# A nanobody against a Nematocida trafficking protein particle complex subunit

The starting design was a 118-residue nanobody lying across a mostly helical face of its target, a trafficking protein particle complex subunit from Nematocida.

Target sequence: MIHGVLIVNSCGGLIYDEIIPSAFSGDLNIDRVIAMASTIYTAMEILSSHGITQRAGKYTKMYLRYEKASLTAMKTQTDMIFVIIHDTADTAASILKYVENAHVSFVNSILHNPEYYVDDRISIKFLHLENARRN

Starting design: QWQLVESGGGLVQAGGSLRLSCTASGFGARYRARGWYRQTAGNEREWVAFITFFSITAYADSVKGRFTISRDNAKNTVYLQMNSLKPEDTAVYYCATHRSGSSEPLSWGQGTPVTVSS

Modelled complex:
Amino acid sequence: MIHGVLIVNSCGGLIYDEIIPSAFSGDLNIDRVIAMASTIYTAMEILSSHGITQRAGKYTKMYLRYEKASLTAMKTQTDMIFVIIHDTADTAASILKYVENAHVSFVNSILHNPEYYVDDRISIKFLHLENARRN
Amino acid sequence: QWQLVESGGGLVQAGGSLRLSCTASGFGARYRARGWYRQTAGNEREWVAFITFFSITAYADSVKGRFTISRDNAKNTVYLQMNSLKPEDTAVYYCATHRSGSSEPLSWGQGTPVTVSS
Repeated sequence: MIHGVLIVNSCGGLIYDEIIPSAFSGDLNIDRVIAMASTIYTAMEILSSHGITQRAGKYTKMYLRYEKASLTAMKTQTDMIFVIIHDTADTAASILKYVENAHVSFVNSILHNPEYYVDDRISIKFLHLENARRN
Repeated sequence: QWQLVESGGGLVQAGGSLRLSCTASGFGARYRARGWYRQTAGNEREWVAFITFFSITAYADSVKGRFTISRDNAKNTVYLQMNSLKPEDTAVYYCATHRSGSSEPLSWGQGTPVTVSS
């Protein structure tokens, strides 16, 4: 089950978040999520420097842990990062499929919003995390 | 400058357990990612695990399932719980910090030796 989605830019900046608050311990307000995105970015840089990466479709995949959950980070060819927070039991194939669909939805949201500026924070929810949780 | 102090190394039989500690002192040290590295004679340092301030973790494949990294932010201390130890885990274990957004270690501890006998 997917508990959260982050989109992080090539510099570690949080662009988008959709999080199920009840899936996490503690107070995960927006300021903490922004800080968490920066630390995920640092973790990915460290993993990449040690060659701990895998290819998954068009993405470079890295695997992390957070609390009792898993973090799957999928870096695009343009260095944008999709971070999926999910149950450890979720299959790699299901997470890849979700990221592929989320990536398409992200591209479509940019094309349909002429006021979107590159690296701006996206405040509207467009990934419909509740649909992913049905699977 | 700030310092890293490792402790908890020693001699243990194969299958046994050890817990390493890394305490940092100095301004800003608690907020940095910390990693454990190990080195055998004649070889380069090998990454073992890291933990970020938010307890986001990762492990080298050779230690997954056996080693657990954790942190106590109040004590500015990071732990490495090493279970099911093998002779191949014999090394000097080093704690290091990482700059935010950087893969390069910023500073190192002096190391703590671990010997796993068969």

CDR2 supplied much of the interface: Phe50, Thr52, Phe54, Ile56 and Ala58 lay against the target, while Thr57 formed a main-chain hydrogen bond with target Arg65 on a neighbouring strand. Framework residues Tyr37 and Trp47 met the target around His50, and CDR3 reached target Thr42, Glu45 and Ile46. Numbering is sequential along each chain and follows no antibody scheme.

All structures and outcomes were computed rather than measured, with each effect on binding reflecting how a structure prediction model rated that variant's interface. Every round began from the best design so far, the incumbent.

1. The first round combined Ser100Thr and Ser103Met in CDR3, where Ser100 had grazed target Ser38 and Thr42 and Ser103 had rested against target Glu45. The predicted effect was strongly negative. The variant could not be placed reliably, so it offered no new contacts to inspect. Extra bulk may have disturbed the loop, though either change could have been responsible.

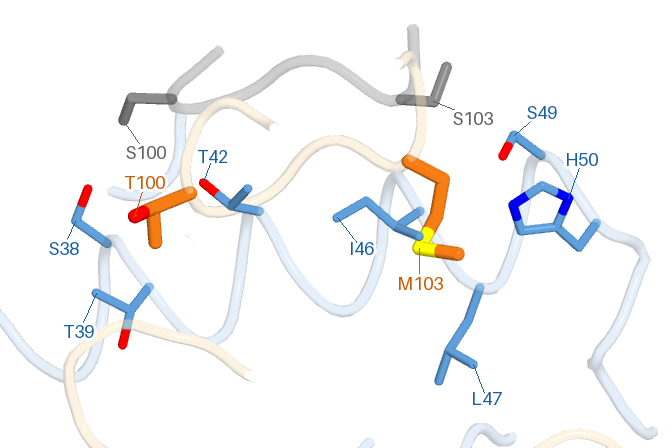
Ser100Thr and Ser103Met near target Ser38, Thr42 and Ile46, with old side chains in gray, new ones in orange and target residues in blue. Throughout, dashed lines are the polar contacts of just the one model drawn; the description keeps to bonds found in a majority of the models.

2. Ile56Ser altered a CDR2 residue that sat among target Ile40, Leu64, Tyr66 and Leu71. It had a large negative predicted effect, and the binding mode became uncertain. Those target residues form a hydrophobic patch between helix and strand, which a small, polar serine probably could not cover.

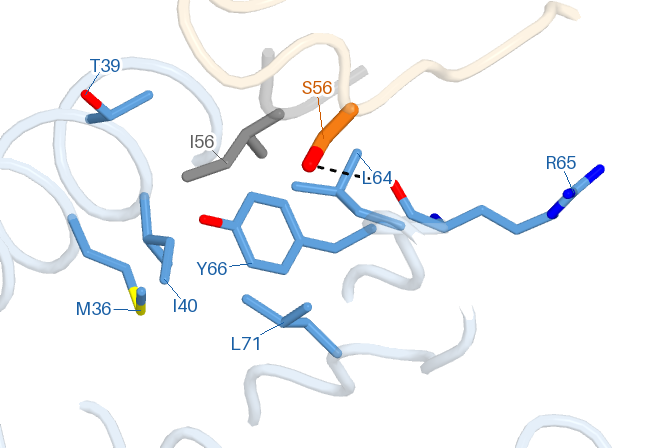
Ile56Ser with target Ile40, Leu64, Tyr66 and Leu71.

3. Next came Thr57Ile, at the residue whose backbone paired with that of target Arg65. The predicted effect was negative, and no dependable pose emerged. Isoleucine can make the same main-chain bond, so the known contact did not explain the loss.

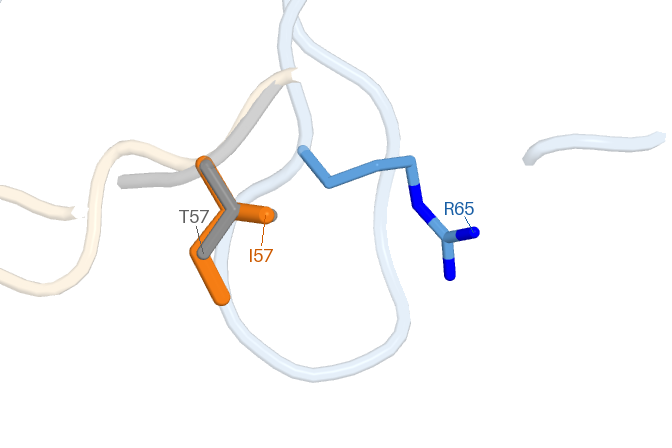
Thr57Ile beside target Arg65.

4. Ile56Val shortened the side chain on the hydrophobic patch, while Ser102Val replaced a CDR3 serine that brushed target Thr42, Glu45 and Ile46. Together their predicted effect was sharply negative, leaving the complex poorly defined. Losing even a methyl group at position 56 may have loosened the packing, in keeping with round 2, but Ser102Val could also have contributed.

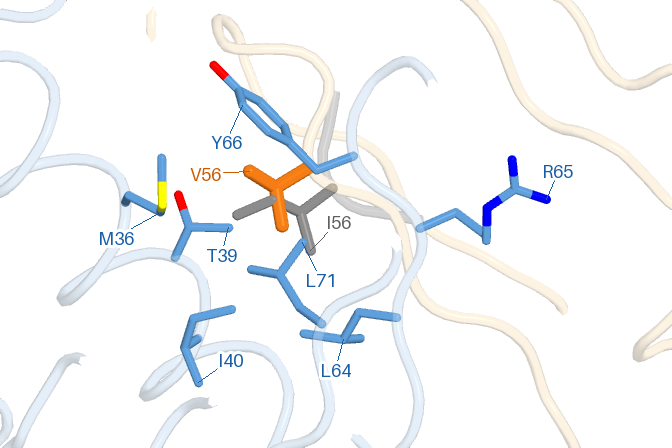
Ile56Val among target Met36, Ile40, Leu64 and Tyr66.

5. Ala58Asp and His98Ser changed residues that leaned on target Leu47 and Ile46, respectively. The pair proved strongly negative in the prediction, with no settled position for the nanobody. Both a charge beside leucine and the loss of a ring against isoleucine were plausible costs.

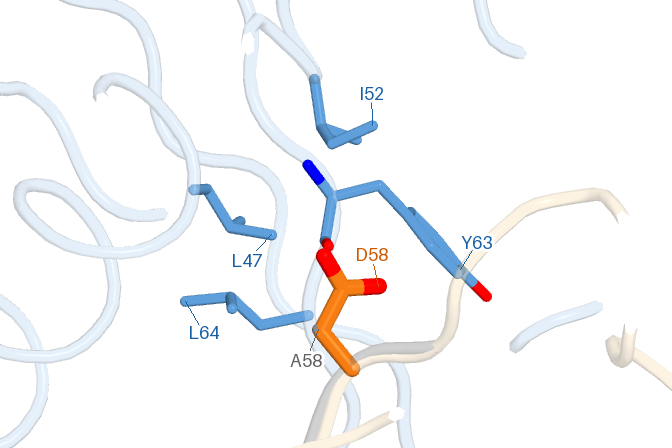
Ala58Asp near target Leu47, Ile52, Tyr63 and Leu64.

6. His98Met, made alone, replaced the CDR3 ring lying against target Ile46. A large negative effect was predicted, and the pose was unreliable. Methionine usually suits an isoleucine neighbour, so hydrophobicity alone seemed insufficient here; a flat, rigid side chain may have mattered.

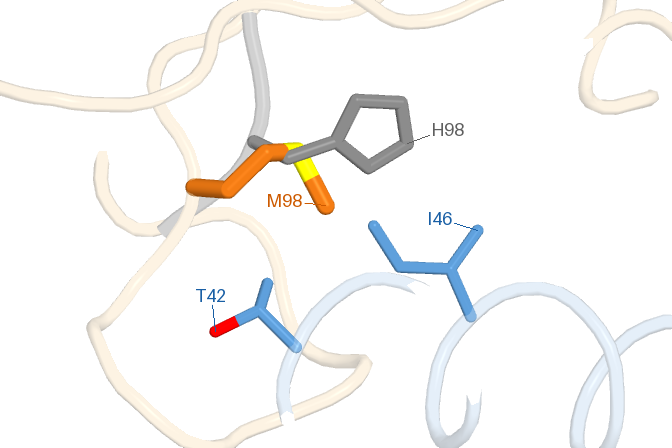
His98Met with target Thr42 and Ile46.

7. Phe50Arg exchanged the CDR2 ring that contacted target Ala43, Ile46, Leu47 and Leu64. The predicted effect was heavily negative, and no clear arrangement of the two proteins remained. These nonpolar neighbours probably offered nothing to compensate for burying a charge.

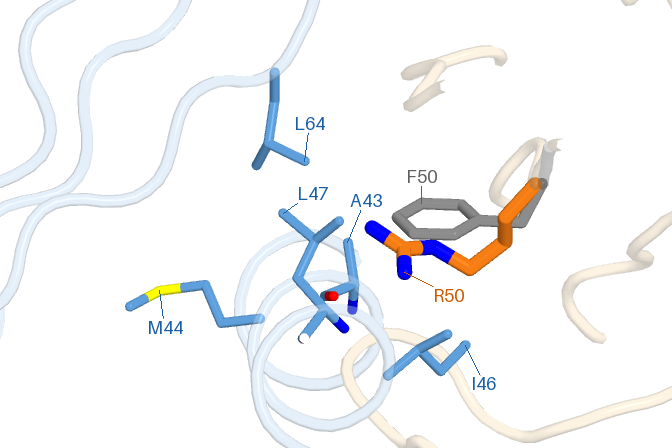
Phe50Arg facing target Ala43, Ile46, Leu47 and Leu64.

8. This round paired Ser55Asp with Ser103Arg. Ser55 had only skimmed target Arg65 and Tyr66, whereas Ser103 lay against target Glu45. Their predicted effect was strongly negative, with no trustworthy pose. Each new charge had an opposite charge nearby on the target, but any attraction may have been outweighed by crowding or the cost of shedding water.

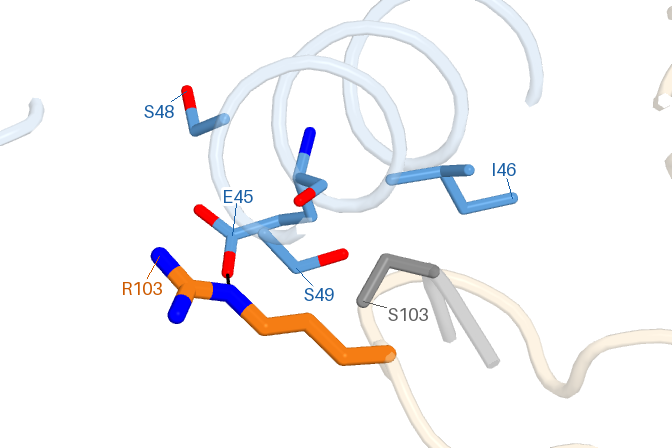
Ser103Arg near target Glu45, Ile46 and Ser49.

9. Phe50Asn and Ser55Lys replaced the ring beside target Ala43 and Ile46 and the serine near target Arg65. The predicted effect was again large and negative, and the nanobody's placement was uncertain. Asparagine probably matched the nonpolar surface poorly, and lysine may have been repelled by the arginine, but the two effects could not be separated.

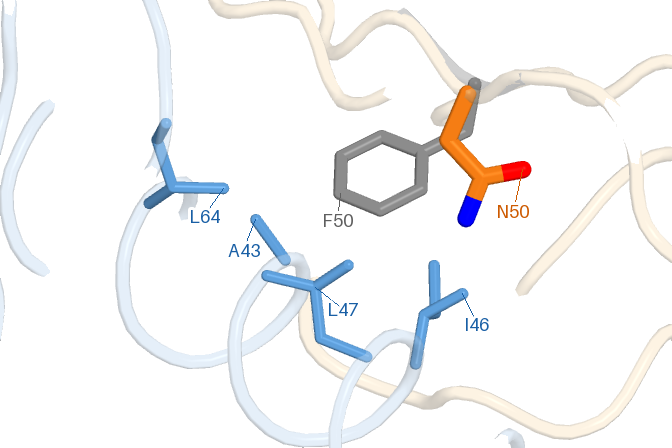
Phe50Asn with target Ala43, Ile46, Leu47 and Leu64.

10. Ile56Tyr came with Arg99Tyr, Ser100Ile and Ser103Thr. Ile56 had occupied the hydrophobic patch, Arg99 and Ser100 had lightly touched target Thr42, and Ser103 had met target Glu45. The set had a strongly negative predicted effect and gave no well-defined complex. Tyrosine may have been too large for a site that suited isoleucine, although the CDR3 changes clouded that reading.

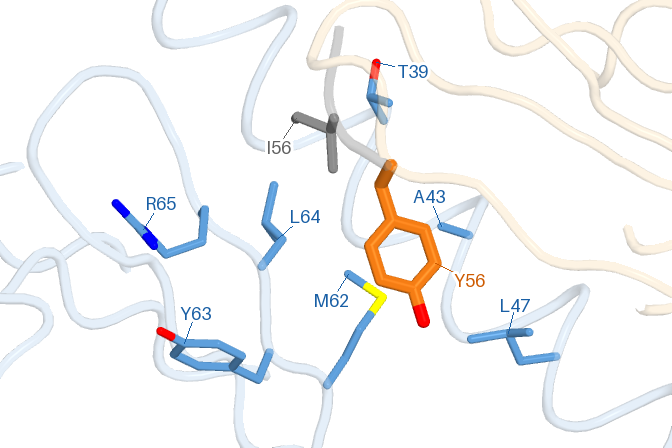
Ile56Tyr near target Thr39, Ala43, Leu64 and Arg65.

11. Phe50Met was a single change to the residue touching target Ala43, Ile46, Leu47 and Leu64. Its predicted effect was positive, and the variant became the incumbent. Met50 kept only the contacts with target Ala43 and Ile46, so wider contact did not explain the gain. Unlike arginine or asparagine, methionine preserved the nonpolar character, and its flexibility may have let it fit the helix more comfortably than phenylalanine.

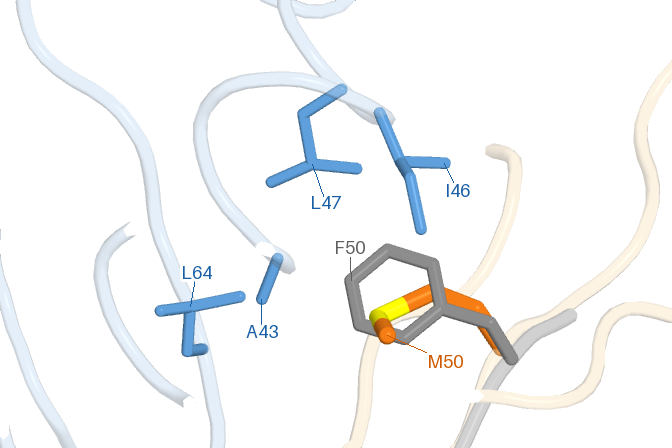
Phe50Met with target Ala43, Ile46, Leu47 and Leu64.

12. On the Met50 incumbent, His98Tyr and Ser103Thr altered the CDR3 contacts with target Ile46 and Glu45. The prediction showed a large negative effect, without a reliable pose. Every variant replacing Ser103 had so far fared badly, hinting that serine suited the spot, but each had carried other changes too.

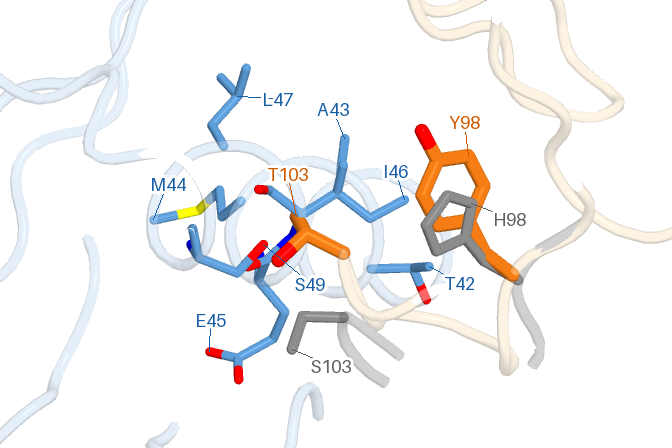
His98Tyr and Ser103Thr near target Thr42, Glu45 and Ile46.

13. Ala29Ser, Ser55Gly, Thr57Ile and His98Tyr were made together. Ala29 in CDR1 had no persistent target contact, Ser55 and Thr57 ran alongside target Arg65, and His98 met target Ile46. The predicted effect was positive, and all four were carried forward. Ile57 kept the backbone bond and added packing against target Arg65, while Tyr98 retained the contact with target Ile46. Binder Phe54, Ile56 and Ser103 gained contacts with target Tyr66, Thr39 and Ile46, respectively, though Gly101 lost its hydrogen bond to target Thr42. Thr57Ile had been unfavorable alone and His98Tyr had belonged to an unfavorable pair, so context seemed to matter. Perhaps glycine let CDR2 settle differently.

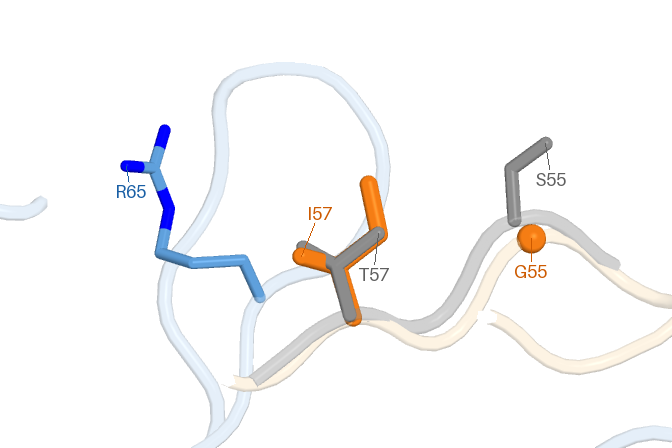
Thr57Ile and Ser55Gly beside target Arg65.

14. The next round brought Phe54Asp, Ile57Glu, Ala58Gln and Ser103His. Phe54 had spread across target Arg32, Ala35, Met36, Thr39 and Tyr66, and the others had touched target Arg65, Leu47, Glu45 and Ile46. A strongly negative effect was predicted, and the docking became ambiguous. Removing the broadly packed ring was a likely contributor, and the acidic side chains evidently did not compensate, despite the target arginines nearby.

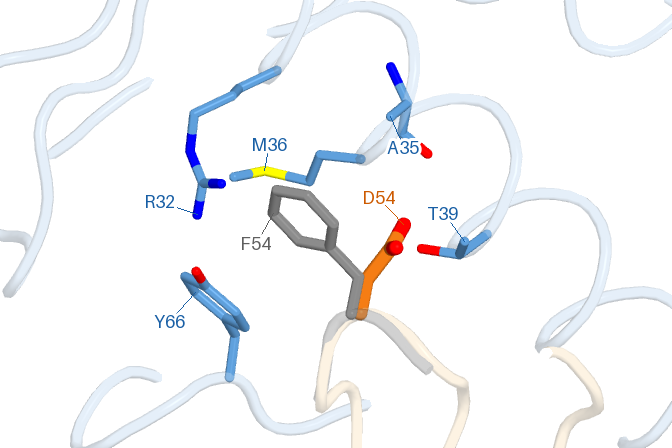
Phe54Asp among target Arg32, Ala35, Met36, Thr39 and Tyr66.

15. Tyr31Val in CDR1 and Gly101Thr in CDR3 changed residues with no consistent target contact in the incumbent. The pair had a positive predicted effect and was kept. Neither new residue engaged the target steadily, but binder Arg32 gained a hydrogen bond to target Ser38, and Phe53 came against target Thr39, while Ser103 lost contact with target Ile46. The benefit was presumably indirect, perhaps through loop positioning.

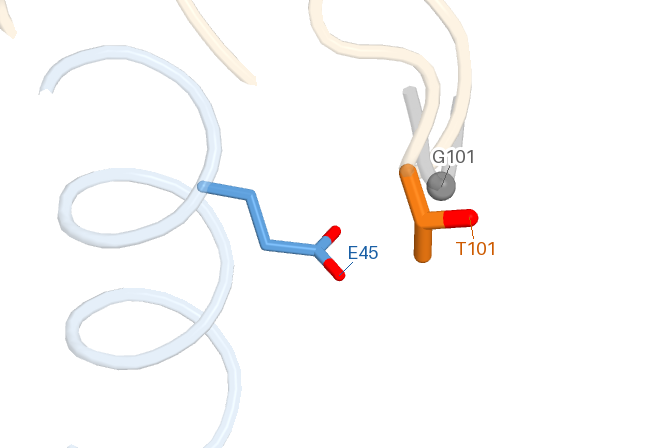
Gly101Thr with target Glu45.

16. Arg30Ser and Phe53Tyr replaced a CDR1 residue without lasting target contact and the ring now lying on target Thr39. The predicted effect was essentially neutral, so the incumbent stayed. Tyr53 made no steady contact, while Ile56 picked up target Met36, and these shifts may have offset each other.

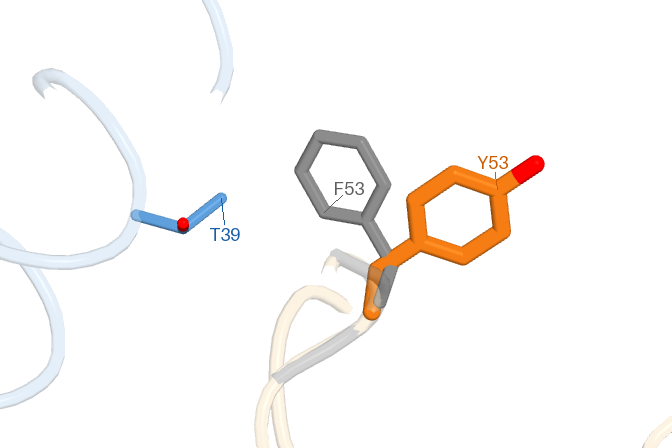
Phe53Tyr near target Thr39.

17. Gly55Val added a side chain where glycine had made only glancing contact with target Arg65 and Tyr66. Here the predicted effect was strongly negative. Val55 found no stable partner, and Ile57 lost its backbone bond to target Arg65. Phe53 and Ile56 also parted from target Thr39 and Tyr66, although Met50 gained target Leu47. A branched residue probably distorted the CDR2 turn. A need for a small residue would also fit the earlier aspartate and lysine variants.

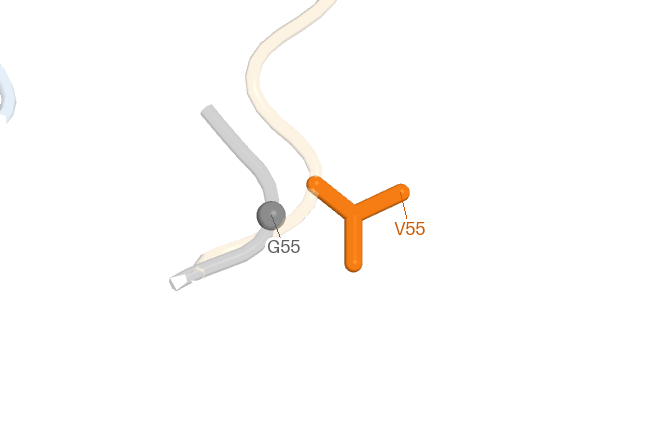
Gly55Val, with no target residue close enough to be drawn.

18. Arg32His and Thr101Gly changed the binder arginine that hydrogen-bonded to target Ser38 and Thr42, and a threonine with no regular target contact. The predicted effect was positive, and both were retained. His32 kept the bond to target Ser38 and lay against Thr39 and Thr42, while the restored Gly101 regained its backbone bond to target Thr42. Trp47 and Ser103 gained contact with target Ile46, and Phe53 with target Ala35. A compact polar ring may have suited these small hydroxyl-bearing residues, though the glycine could equally have supplied the gain.

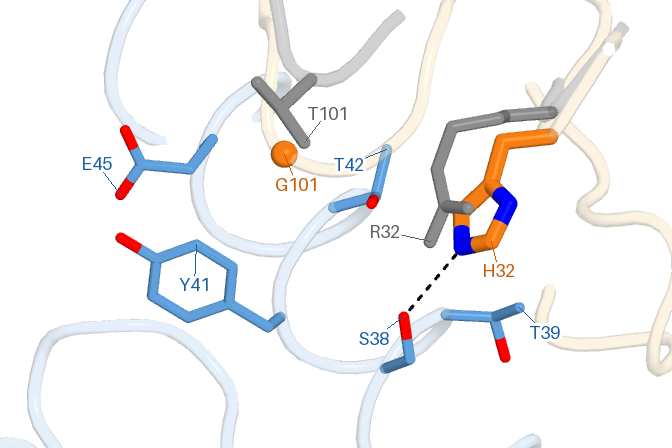
Binder changes Arg32His and Thr101Gly with target Ser38, Thr39 and Thr42.

The design from round 18 was the best overall, with a large positive predicted effect relative to the start. It carried Ala29Ser, Tyr31Val, Arg32His, Phe50Met, Ser55Gly, Thr57Ile and His98Tyr.

Final design: QWQLVESGGGLVQAGGSLRLSCTASGFGSRVHARGWYRQTAGNEREWVAMITFFGIIAYADSVKGRFTISRDNAKNTVYLQMNSLKPEDTAVYYCATYRSGSSEPLSWGQGTPVTVSS

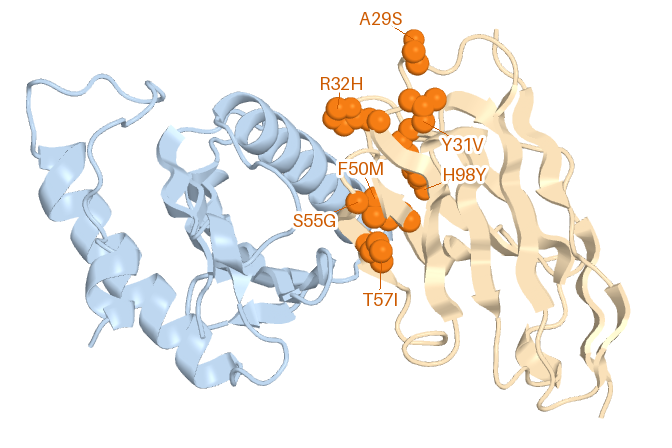
The whole final complex, with the target in pale blue, the binder in pale orange and side chains that differ from the start as orange spheres.

Against this target, the predictions favored nonpolar coverage of the helix and adjoining strand. That meant methionine at binder position 50 against target Ala43 and Ile46, isoleucine at 56 against target Ile40, Leu64 and Tyr66, and probably an aromatic ring at 54 over target Ala35 and Met36. Ala58 and a ring at 98 covered target Leu47 and Ile46. Framework Tyr37 and Trp47 held target His50, though neither was varied.

Around this core, the favored design made hydrogen bonds from His32 to target Ser38, from Thr52 to target Thr39, and from the backbones of Ile57 and Gly101 to target Arg65 and Thr42. It kept small residues at 55 and 103. The predictions argued against charged or polar residues at 50, shrinking Ile56, valine at 55 and methionine at 98. More tentatively, since these came only in combinations, they disfavored aspartate at 54 or 58 and anything larger than serine at 103.